# Designing an antibody Fv against a putative pterin-4-alpha-carbinolamine dehydratase

The target is a putative pterin-4-alpha-carbinolamine dehydratase from Actinomycetota.

Target sequence: MADLLNPDALHHSLHELDGWNGTTEQLSKTYEFPDFAAAIAFVDRVAEHAEAMDHHPDIHVRWNKVTLEIASHAAGGVTQECVELARRADAALQRGSADLRDR

Starting binder, an antibody Fv with heavy chain (HC) and light chain (LC): VH: EVQLVESGGGLVQPGGSLRLSCAASGFDLRNYNMHWVRQAPGKGLEWVASIQPLVTLISYADSVKGRFTISADTSKNTAYLQMNSLRAEDTAVYYCARWVYLPANPRKKNTEDDQDYWGQGTLVTVSS VL: DIQMTQSPSSLSASVGDRVTITCRASQSIYTALAWYQQKPGKAPKLLIYSAKYLASGVPSRFSGSRSGTDFTLTISSLQPEDFATYYCQQELLPPYTFGQGTKVEIK

In silico complex, binder last:
């Protein structure tokens, strides 16, 4: 079972992340892109990380804006895996593609 | 033609400050990730900081957190690195770069952006 | 932080030689690895991204491969313009660490 972050651990994790909002229940961030194609490309990259981790965000796309909402429904809140997915989503913006399917 | 030109390097005493500039031309800075990478004399490459101007995303190497601030002025198409509390180990050539942006799915690959662009670097020397 | 251990630190080779440089990541980075070439007094140039894909304009004598956390850059037939220093870099998560470099020198 994944362990929920207590409020102090969550606060530390949010300090290390850039632009993420959160409670012990959920992490969220909204990204804005130059156009819809860039937003969809970002969604595709996040999807690859989510599959690799077997941990999936809620994804909302509104034209050039993407909102990610991350929680562990099984654990009932935010776990360390949620924070890791948030970190991977941000990093996906900075280099671009990698094949995340393990070989 | 994509060009990146760094400026603002120089000689500074320990504890001092410098602001590096990276003037971009041939593309809109807002649409790309910009990075600072440094190389101490005779040493290897060290990633320093990154910014995506449209998205609130900034990251730093541990060695510079709290001392350096990366920023961008999209109206001037220029990225900046504000360096405070400088130490001797910060002595390096500082490069700015636009790293390649590639889609995760190869079928959506944009070959027009299939390369990095780097400036020629600006030297920062920190010594008493 | 993800450490990248590159080997060898230097090598001497002749034009036409096959050259192999390796890089090991301290943890899984999937295929999130780039290779760069740097000539004296010049900025680095991207050669390989995502472990195995050639960047635009890079000659086909360069190739990249992966086995787990071990990554290899190969130059199939070394040319005079290939005498340079080569770096790997992990691109999965910040800090985006580089290997310490491999200097390829003319024998």
């Amino acid at each position: 079972m994944a362990d929920l972050l207590n409020p102090d651990a969550l606060h530390h994790s949010l300090h290390e992340l850039d632009g993420w909002n959160g409670t012990t229940e959920q992490l969220s961030k909204t990204y804005e892109f130059p156009d819809f194609a860039a937003a969809i490309a970002f969604v595709d990259r996040v999807a690859e990380h989510a599959e690799a981790m077997d941990h999936h965000p809620d994804i909302h796309v509104r034209w050039n804006k993407v909102t990610l909402e991350i929680a562990s429904h099984a654990a009932g809140g935010v776990t360390q895996e949620c924070v890791e997915l948030a970190r991977r989503a941000d990093a996906a913006l900075q280099r671009g593609s990698a094949d995340l399917r393990d070989r | 033609e994509v060009q990146l030109v760094e400026s603002g390097g120089g000689l500074v005493q320990p504890g001092g400050s410098l602001r590096l500039s990276c003037a971009a031309s041939g593309f809109d800075l807002r649409n790309y990730n910009m990075h600072w990478v440094r190389q101490a004399p005779g040493k290897g490459l060290e990633w320093v900081a990154s910014i995506q101007p449209l998205v609130t995303l900034i990251s730093y190497a541990d060695s510079v957190k709290g001392r350096f601030t990366i920023s961008a002025d999209t109206s001037k198409n220029t990225a900046y690195l504000q360096m405070n509390s400088l130490r001797a180990e910060d002595t390096a050539v500082y490069y700015c770069a636009r790293w390649v942006y590639l889609p995760a799915n190869p079928r959506k690959k944009n070959t027009e952006d299939d390369q990095d662009y780097w400036g020629q670097g600006t030297l920062v020397t920190v010594s008493s | 932080d993800i450490q990248m251990t590159q080997s060898p630190s230097s090598l001497s080779a002749s034009v036409g030689d096959r050259v192999t440089i390796t890089c090991r990541a301290s943890q899984s980075i999937y295929t999130a690895l780039a290779w760069y070439q740097q000539k004296p007094g010049k900025a680095p140039k991207l050669l390989i991204y995502s472990a195995k894909y050639l960047a635009s304009g890079v000659p086909s004598r360069f190739s990249g491969s992966r086995s787990g956390t071990d990554f290899t850059l190969t130059i199939s037939s070394l040319q005079p313009e290939d005498f340079a220093t080569y770096y790997c870099q992990q691109e999965l998560l910040p800090p985006y660490t580089f290997g310490q470099g491999t200097k390829v020198e003319i024998k």

Every structure and every binding effect described here was computed; none of these binders was made or tested in the laboratory.

## HC loops CDR-H2 and CDR-H3

The first candidate carried T to S at position 56 of HC, counting straight along the chain. This residue sits in CDR-H2. The starting design had no reliable modelled placement on the target, so what T56 touched is unknown. Relative to the reference, the substitution was predicted to disfavor complex formation, and the starting design stayed in place. S56 had no reliable placement either, so the contacts cannot explain the result. Serine keeps the hydroxyl and loses only a methyl group.

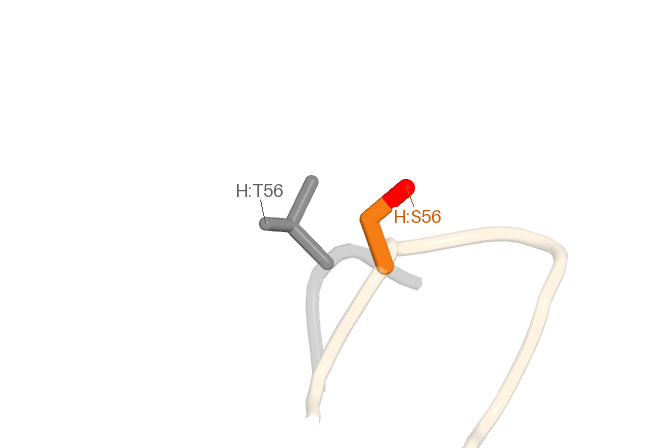
HC T to S at position 56, old side chain gray and new one orange, with no target residue close enough to be drawn. Here and below, any dashes link polar atoms that lie close in one sampled model; some don't hold up in repeat predictions, and the text doesn't count them.

The next candidate changed Y to N at position 101 of HC, in CDR-H3. Again, the old residue's contacts could not be read. Built from the starting design, this variant was predicted to be the stronger binder, and it became the new reference. The interface could now be read: the N101 side chain hydrogen-bonded to the backbone of target G96. A small polar amide probably suits exposed backbone better than a bulky aromatic ring does.

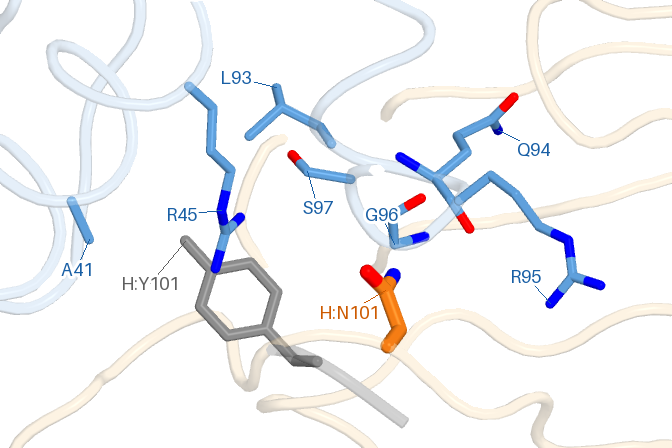
HC Y to N at position 101, near target residues A41, R45, L93, Q94, R95, G96 and S97.

## LC loops CDR-L1 and CDR-L3

Attention moved to LC and to Y to K at position 30, in CDR-L1. In the reference, Y30 lay against target A52, R88 and L100 and hydrogen-bonded to R88. The change was predicted to hurt binding, and the reference stood. The model placed the binder differently, with K30 forming a salt bridge to target D44. A positive lysine was probably a poor neighbor for the positive R88, and the new salt bridge did not make up for the lost site.

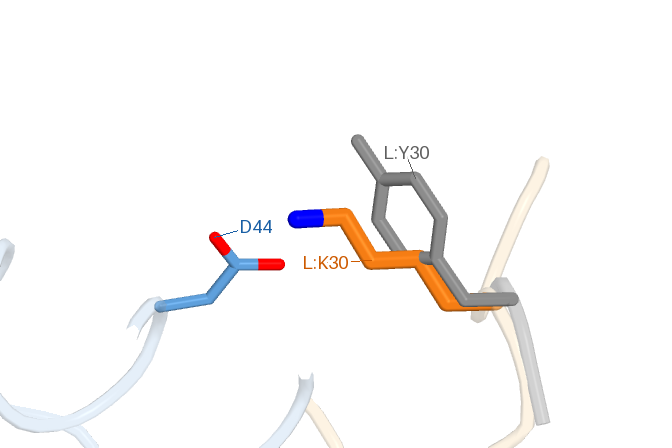
LC Y to K at position 30, with the old binder laid onto the new pose and target residue D44 drawn.

Another candidate had L to N at position 93 of LC, in CDR-L3, where the leucine rested against target R87 and R88. Once this substitution was made, the modelled interaction was severely undermined, and it was dropped. No trustworthy placement remained. Asparagine is close to leucine in size but polar, so the likely loss was the greasy contact with the carbon-rich parts of the two arginines.

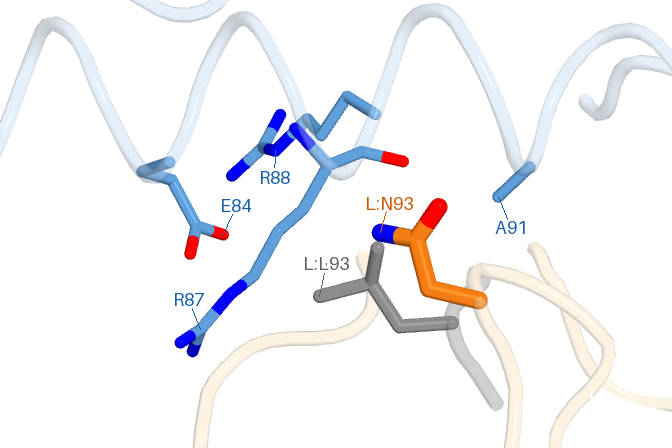
LC L to N at position 93, laid onto the earlier design's pose, with target residues E84, R87, R88 and A91.

## CDR-H2, CDR-H3 and the tip of CDR-L3

Two HC substitutions came together: L to H at position 57 in CDR-H2, and V to W at position 100 in CDR-H3. L57 had packed against target D18, D90, L93 and Q94, while V100 had made a hydrogen bond to R95 through its own backbone. Relative to the reference, the pair was predicted to disfavor complex formation, and neither change was kept. With no reliable placement for either new residue, the blame cannot be divided. Swapping a greasy side chain for a polar one beside target L93 may have contributed.

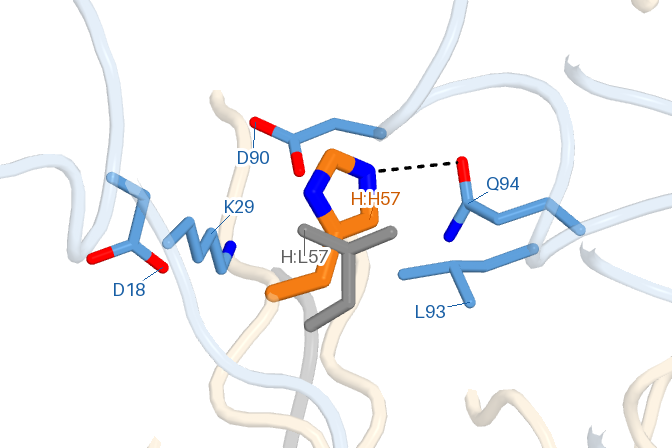
HC L to H at position 57, near target residues D18, K29, D90, L93 and Q94.

P to V at position 94 of LC altered CDR-L3 next to the leucine discussed above. P94 only grazed target A91 and Q94. Built from the reference, the variant was predicted to be much the weaker binder, so the proline stayed. So slight a contact does not account for so large a drop, and V94 had no dependable placement to examine. Proline's rigid ring may have helped hold the loop in shape.

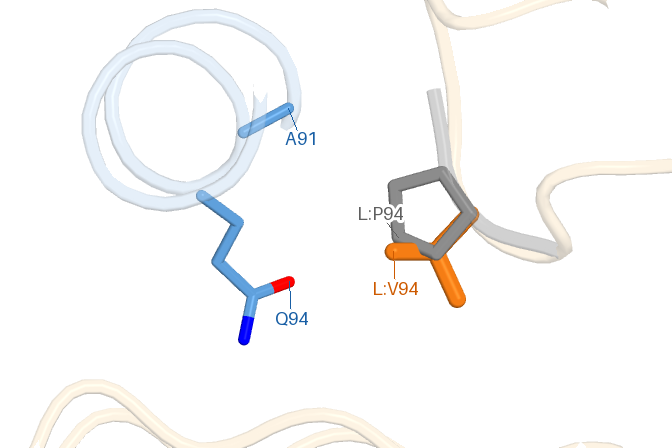
LC P to V at position 94, laid onto the earlier design's pose, with target residues A91 and Q94.

Back in CDR-H3, the next substitution was P to I at position 103 of HC. The proline had little more than a passing contact with target R45. The isoleucine was predicted to help binding, and the reference now carried it alongside N101. I103 packed against target A41 and F42, on a helix. A larger, flexible aliphatic side chain probably suits that hydrophobic surface.

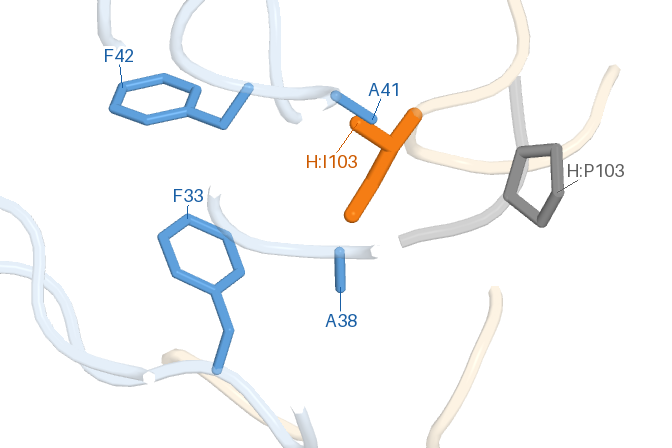
HC P to I at position 103, with the old binder laid onto the new pose and target residues F33, A38, A41 and F42 drawn.

LC position 93 was then revisited with L to G. As before, L93 lay against target R87 and R88. Once the glycine was in place, the predicted interaction was badly undermined, and the reference kept its leucine. The modelled placement was no longer reliable. Glycine has no side chain to cover the arginines, which is the likeliest reason.

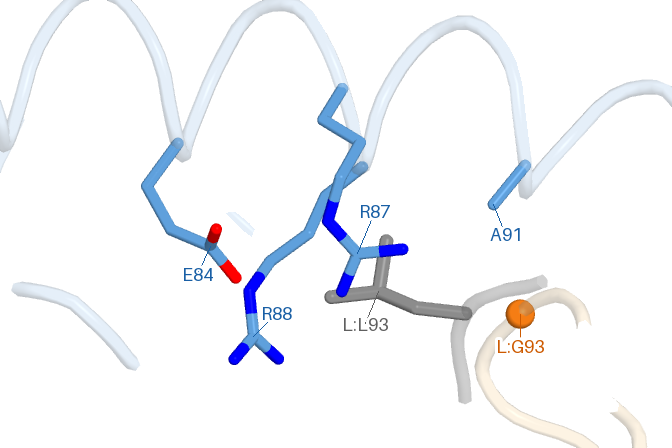
LC L to G at position 93, near target residues E84, R87, R88 and A91.

## CDR-H2 beside CDR-L3, and the sites around them

The following candidate paired L to I at position 54 of HC, in CDR-H2, with L to S at position 92 of LC, in CDR-L3. HC L54 had packed on target P34; LC L92 had brushed target H49, R88, A91 and L100. Relative to the reference, the combination was predicted to strongly disfavor complex formation, and both leucines were retained. Neither new residue could be placed with confidence, and the two effects cannot be separated. Serine is smaller and polar, so it could offer less to the hydrophobic neighbors.

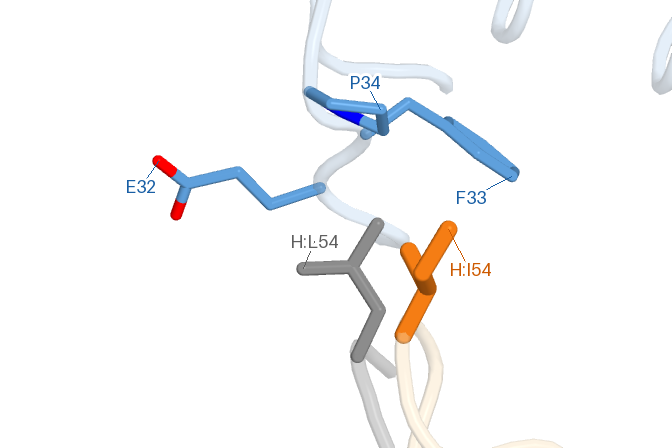
HC L to I at position 54, laid onto the earlier design's pose, with target residues E32, F33 and P34.

S to H at position 50 of HC, also in CDR-H2, replaced a small residue that just reached target Q94. This variant, built from the reference, was predicted to be far the weaker binder, and S50 remained. The model gave no trustworthy contacts for H50. Histidine is much bulkier than serine, so crowding is a reasonable guess.

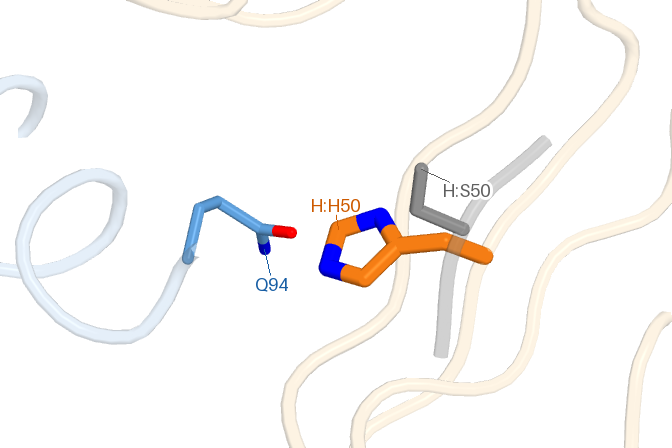
HC S to H at position 50, near target residue Q94.

V to A at position 55 of HC trimmed a CDR-H2 side chain that lightly touched target E32 and L93. The change was predicted to make almost no difference to binding, and the reference was left as it was. A55 kept the same light touches, and the backbone of HC V100 hydrogen-bonded to target R95. With so little contact at stake, losing two methyl groups probably cost little.

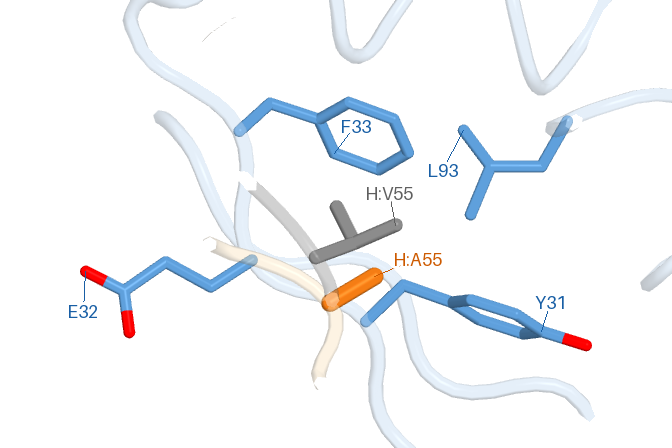
HC V to A at position 55, near target residues Y31, E32, F33 and L93.

S to G at position 50 of LC fell in CDR-L2, where the serine side chain hydrogen-bonded to the backbone of target S97. Once it was made, the interaction was predicted to be about as well preserved as in the reference, which was not replaced. G50 only skimmed S97. Elsewhere, HC N101 hydrogen-bonded to the backbone of target Q94 and HC I103 packed on A92, which may have offset the loss.

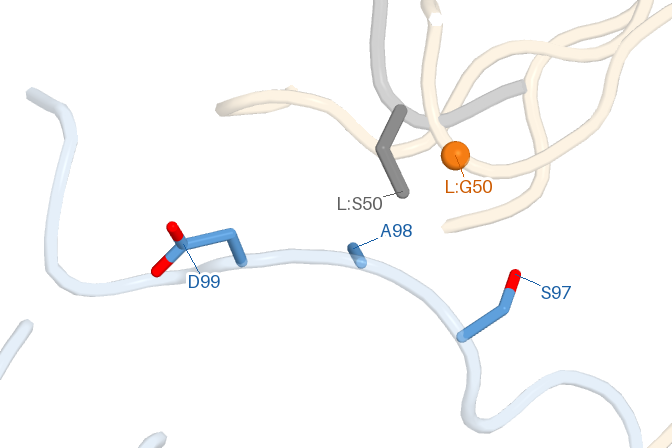
LC S to G at position 50, near target residues S97, A98 and D99.

Y to K at position 30 of LC was then tried again, now with HC I103 in the reference. Y30 still packed on target A52, R88 and L100 and hydrogen-bonded to R88. Relative to this reference, the lysine was predicted to disfavor complex formation strongly, and the tyrosine stayed. This time no reliable placement emerged at all. As before, putting a positive charge near R88 is the probable problem.

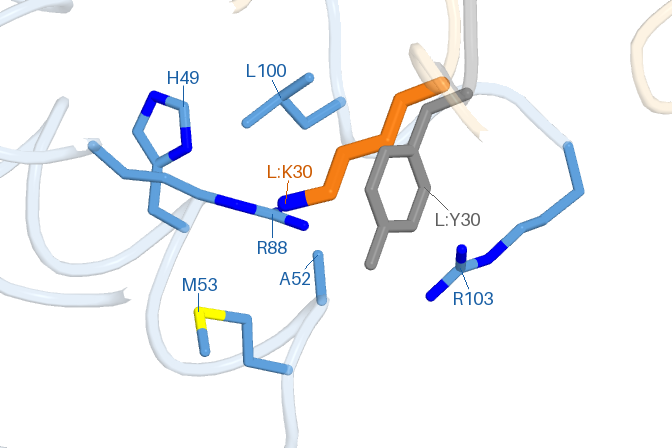
LC Y to K at position 30, laid onto the earlier design's pose, with target residues H49, A52, M53, R88, L100 and R103.

## CDR-H3 with CDR-L2 and CDR-L1

The next candidate joined A to F at position 104 of HC, in CDR-H3, to S to K at position 50 of LC, in CDR-L2. A104 had no lasting contact with the target, while LC S50 held its hydrogen bond to the backbone of S97. Built from the reference, the double variant was predicted to be the stronger binder, and both changes were carried forward. F104 packed on target F33 and L93, and K50 on S97 and A98. HC N101 also hydrogen-bonded to the backbone of target A92, and LC T31 packed on D99. The aromatic ring probably suited its hydrophobic neighbors, but the gain cannot be assigned to either substitution.

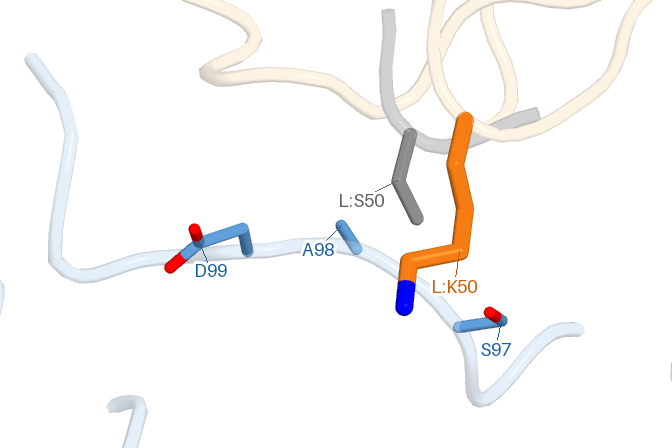
LC S to K at position 50, near target residues S97, A98 and D99.

L to F at position 102 of HC changed a CDR-H3 residue that made no steady contact with the target. It was predicted to hurt binding, so L102 was kept. F102 made no steady contact either, and the one addition was a backbone hydrogen bond from HC I58 to target D18. The contacts leave the result unexplained.

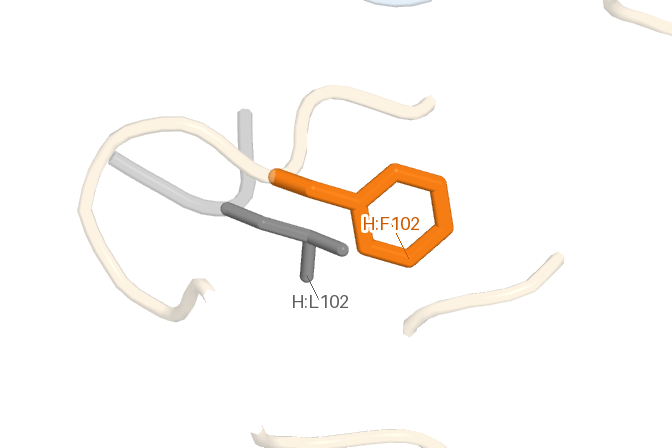
HC L to F at position 102, with no target residue close enough to be drawn.

Two LC substitutions followed together: Y to W at position 30 and K to G at position 50. Y30 now packed on target A52, R88, L100 and R103, with its hydrogen bond to R88, while K50 lay against S97 and A98. Once both were made, the interaction was predicted to be heavily undermined, and the reference kept Y30 and K50. W30 still covered A52, L100 and R103 but lost R88 entirely, and G50 merely skimmed S97 and A98. LC T31 and R66 also lost their packing on D99 and R103. Losing the tyrosine's polar link to R88 may have mattered, though the pair cannot be untangled.

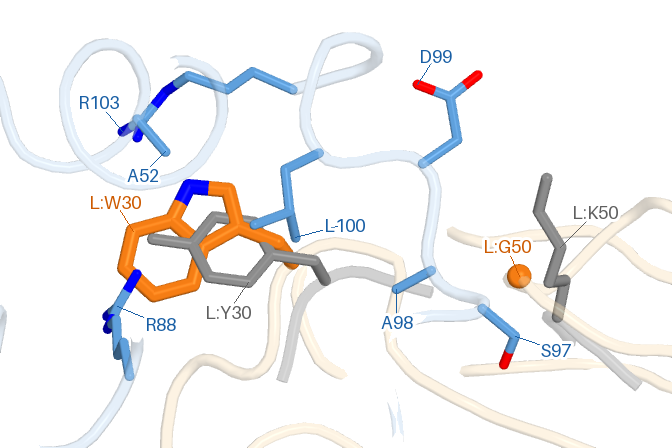
LC Y to W at position 30 and K to G at position 50, near target residues A52, R88, S97, A98, D99, L100 and R103.

At position 100 of HC, in CDR-H3, V to E was tested alone. V100 was then making only slight contact with target R95. Relative to the reference, glutamate was predicted to favor complex formation, and it was adopted. The E100 backbone hydrogen-bonded to R95. A negative side chain near a positive arginine is also likely to be favorable, although the model showed no salt bridge between them.

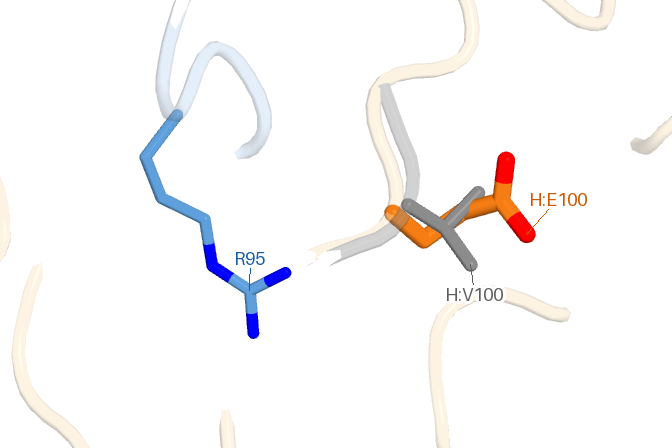
HC V to E at position 100, near target residue R95.

LC position 93 came up once more, with L to F. The leucine was still packed on target R87 and R88. The variant built from the reference was predicted to be far the weaker binder, and L93 remained. F93 touched the same two arginines, so contact alone was not enough; the larger, flat ring may have fitted poorly. HC I103 gained packing on target F33, but HC E100 lost its backbone hydrogen bond to R95.

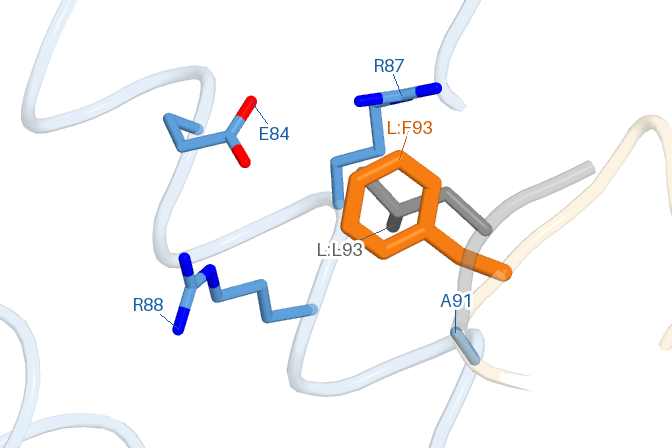
LC L to F at position 93, near target residues E84, R87, R88 and A91.

The best design overall was therefore the one that introduced HC E100. It combined HC E100, N101, I103 and F104 with LC K50, was predicted to bind far better than the starting design, and had a confidently modelled interface.

Best design: VH: EVQLVESGGGLVQPGGSLRLSCAASGFDLRNYNMHWVRQAPGKGLEWVASIQPLVTLISYADSVKGRFTISADTSKNTAYLQMNSLRAEDTAVYYCARWENLIFNPRKKNTEDDQDYWGQGTLVTVSS VL: DIQMTQSPSSLSASVGDRVTITCRASQSIYTALAWYQQKPGKAPKLLIYKAKYLASGVPSRFSGSRSGTDFTLTISSLQPEDFATYYCQQELLPPYTFGQGTKVEIK

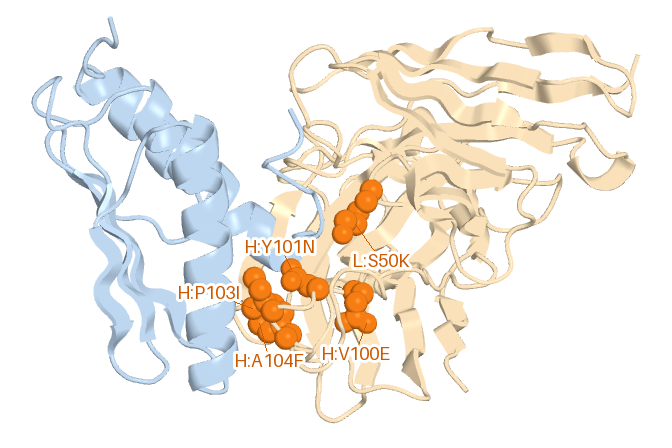
The whole final complex, with the target pale blue, the binder pale orange, and the side chains that differ from the start shown as orange spheres.

## What this target wants from a binder

The predictions favor a hydrophobic HC surface against target F33, A41, F42 and L93. I103 was supported on its own; F104 gained its place only together with LC K50. HC L54, V55 and L57 add greasy contacts from CDR-H2, though V55 tolerated trimming to alanine.

Around target R95, they favor negative charge. In the best design, HC D113 and LC E91 form salt bridges with it, and E100 did better than valine. Beside them, a small polar residue at HC 101 suits the exposed backbone of target A92 and L93.

On the LC side, tyrosine at position 30 appears valuable for both packing and its hydrogen bond to target R88. Lysine there fared badly twice; tryptophan failed only in company with G50. Position 93 favors leucine specifically, since polar, absent and aromatic side chains all fared much worse. At position 50, serine and glycine were nearly equivalent, and lysine's benefit remains tied to F104.

The predictions advise against a bulky histidine at HC 50 and against replacing LC P94 with valine. They also favor leaving HC T56 and L102 alone, for reasons the contacts do not reveal.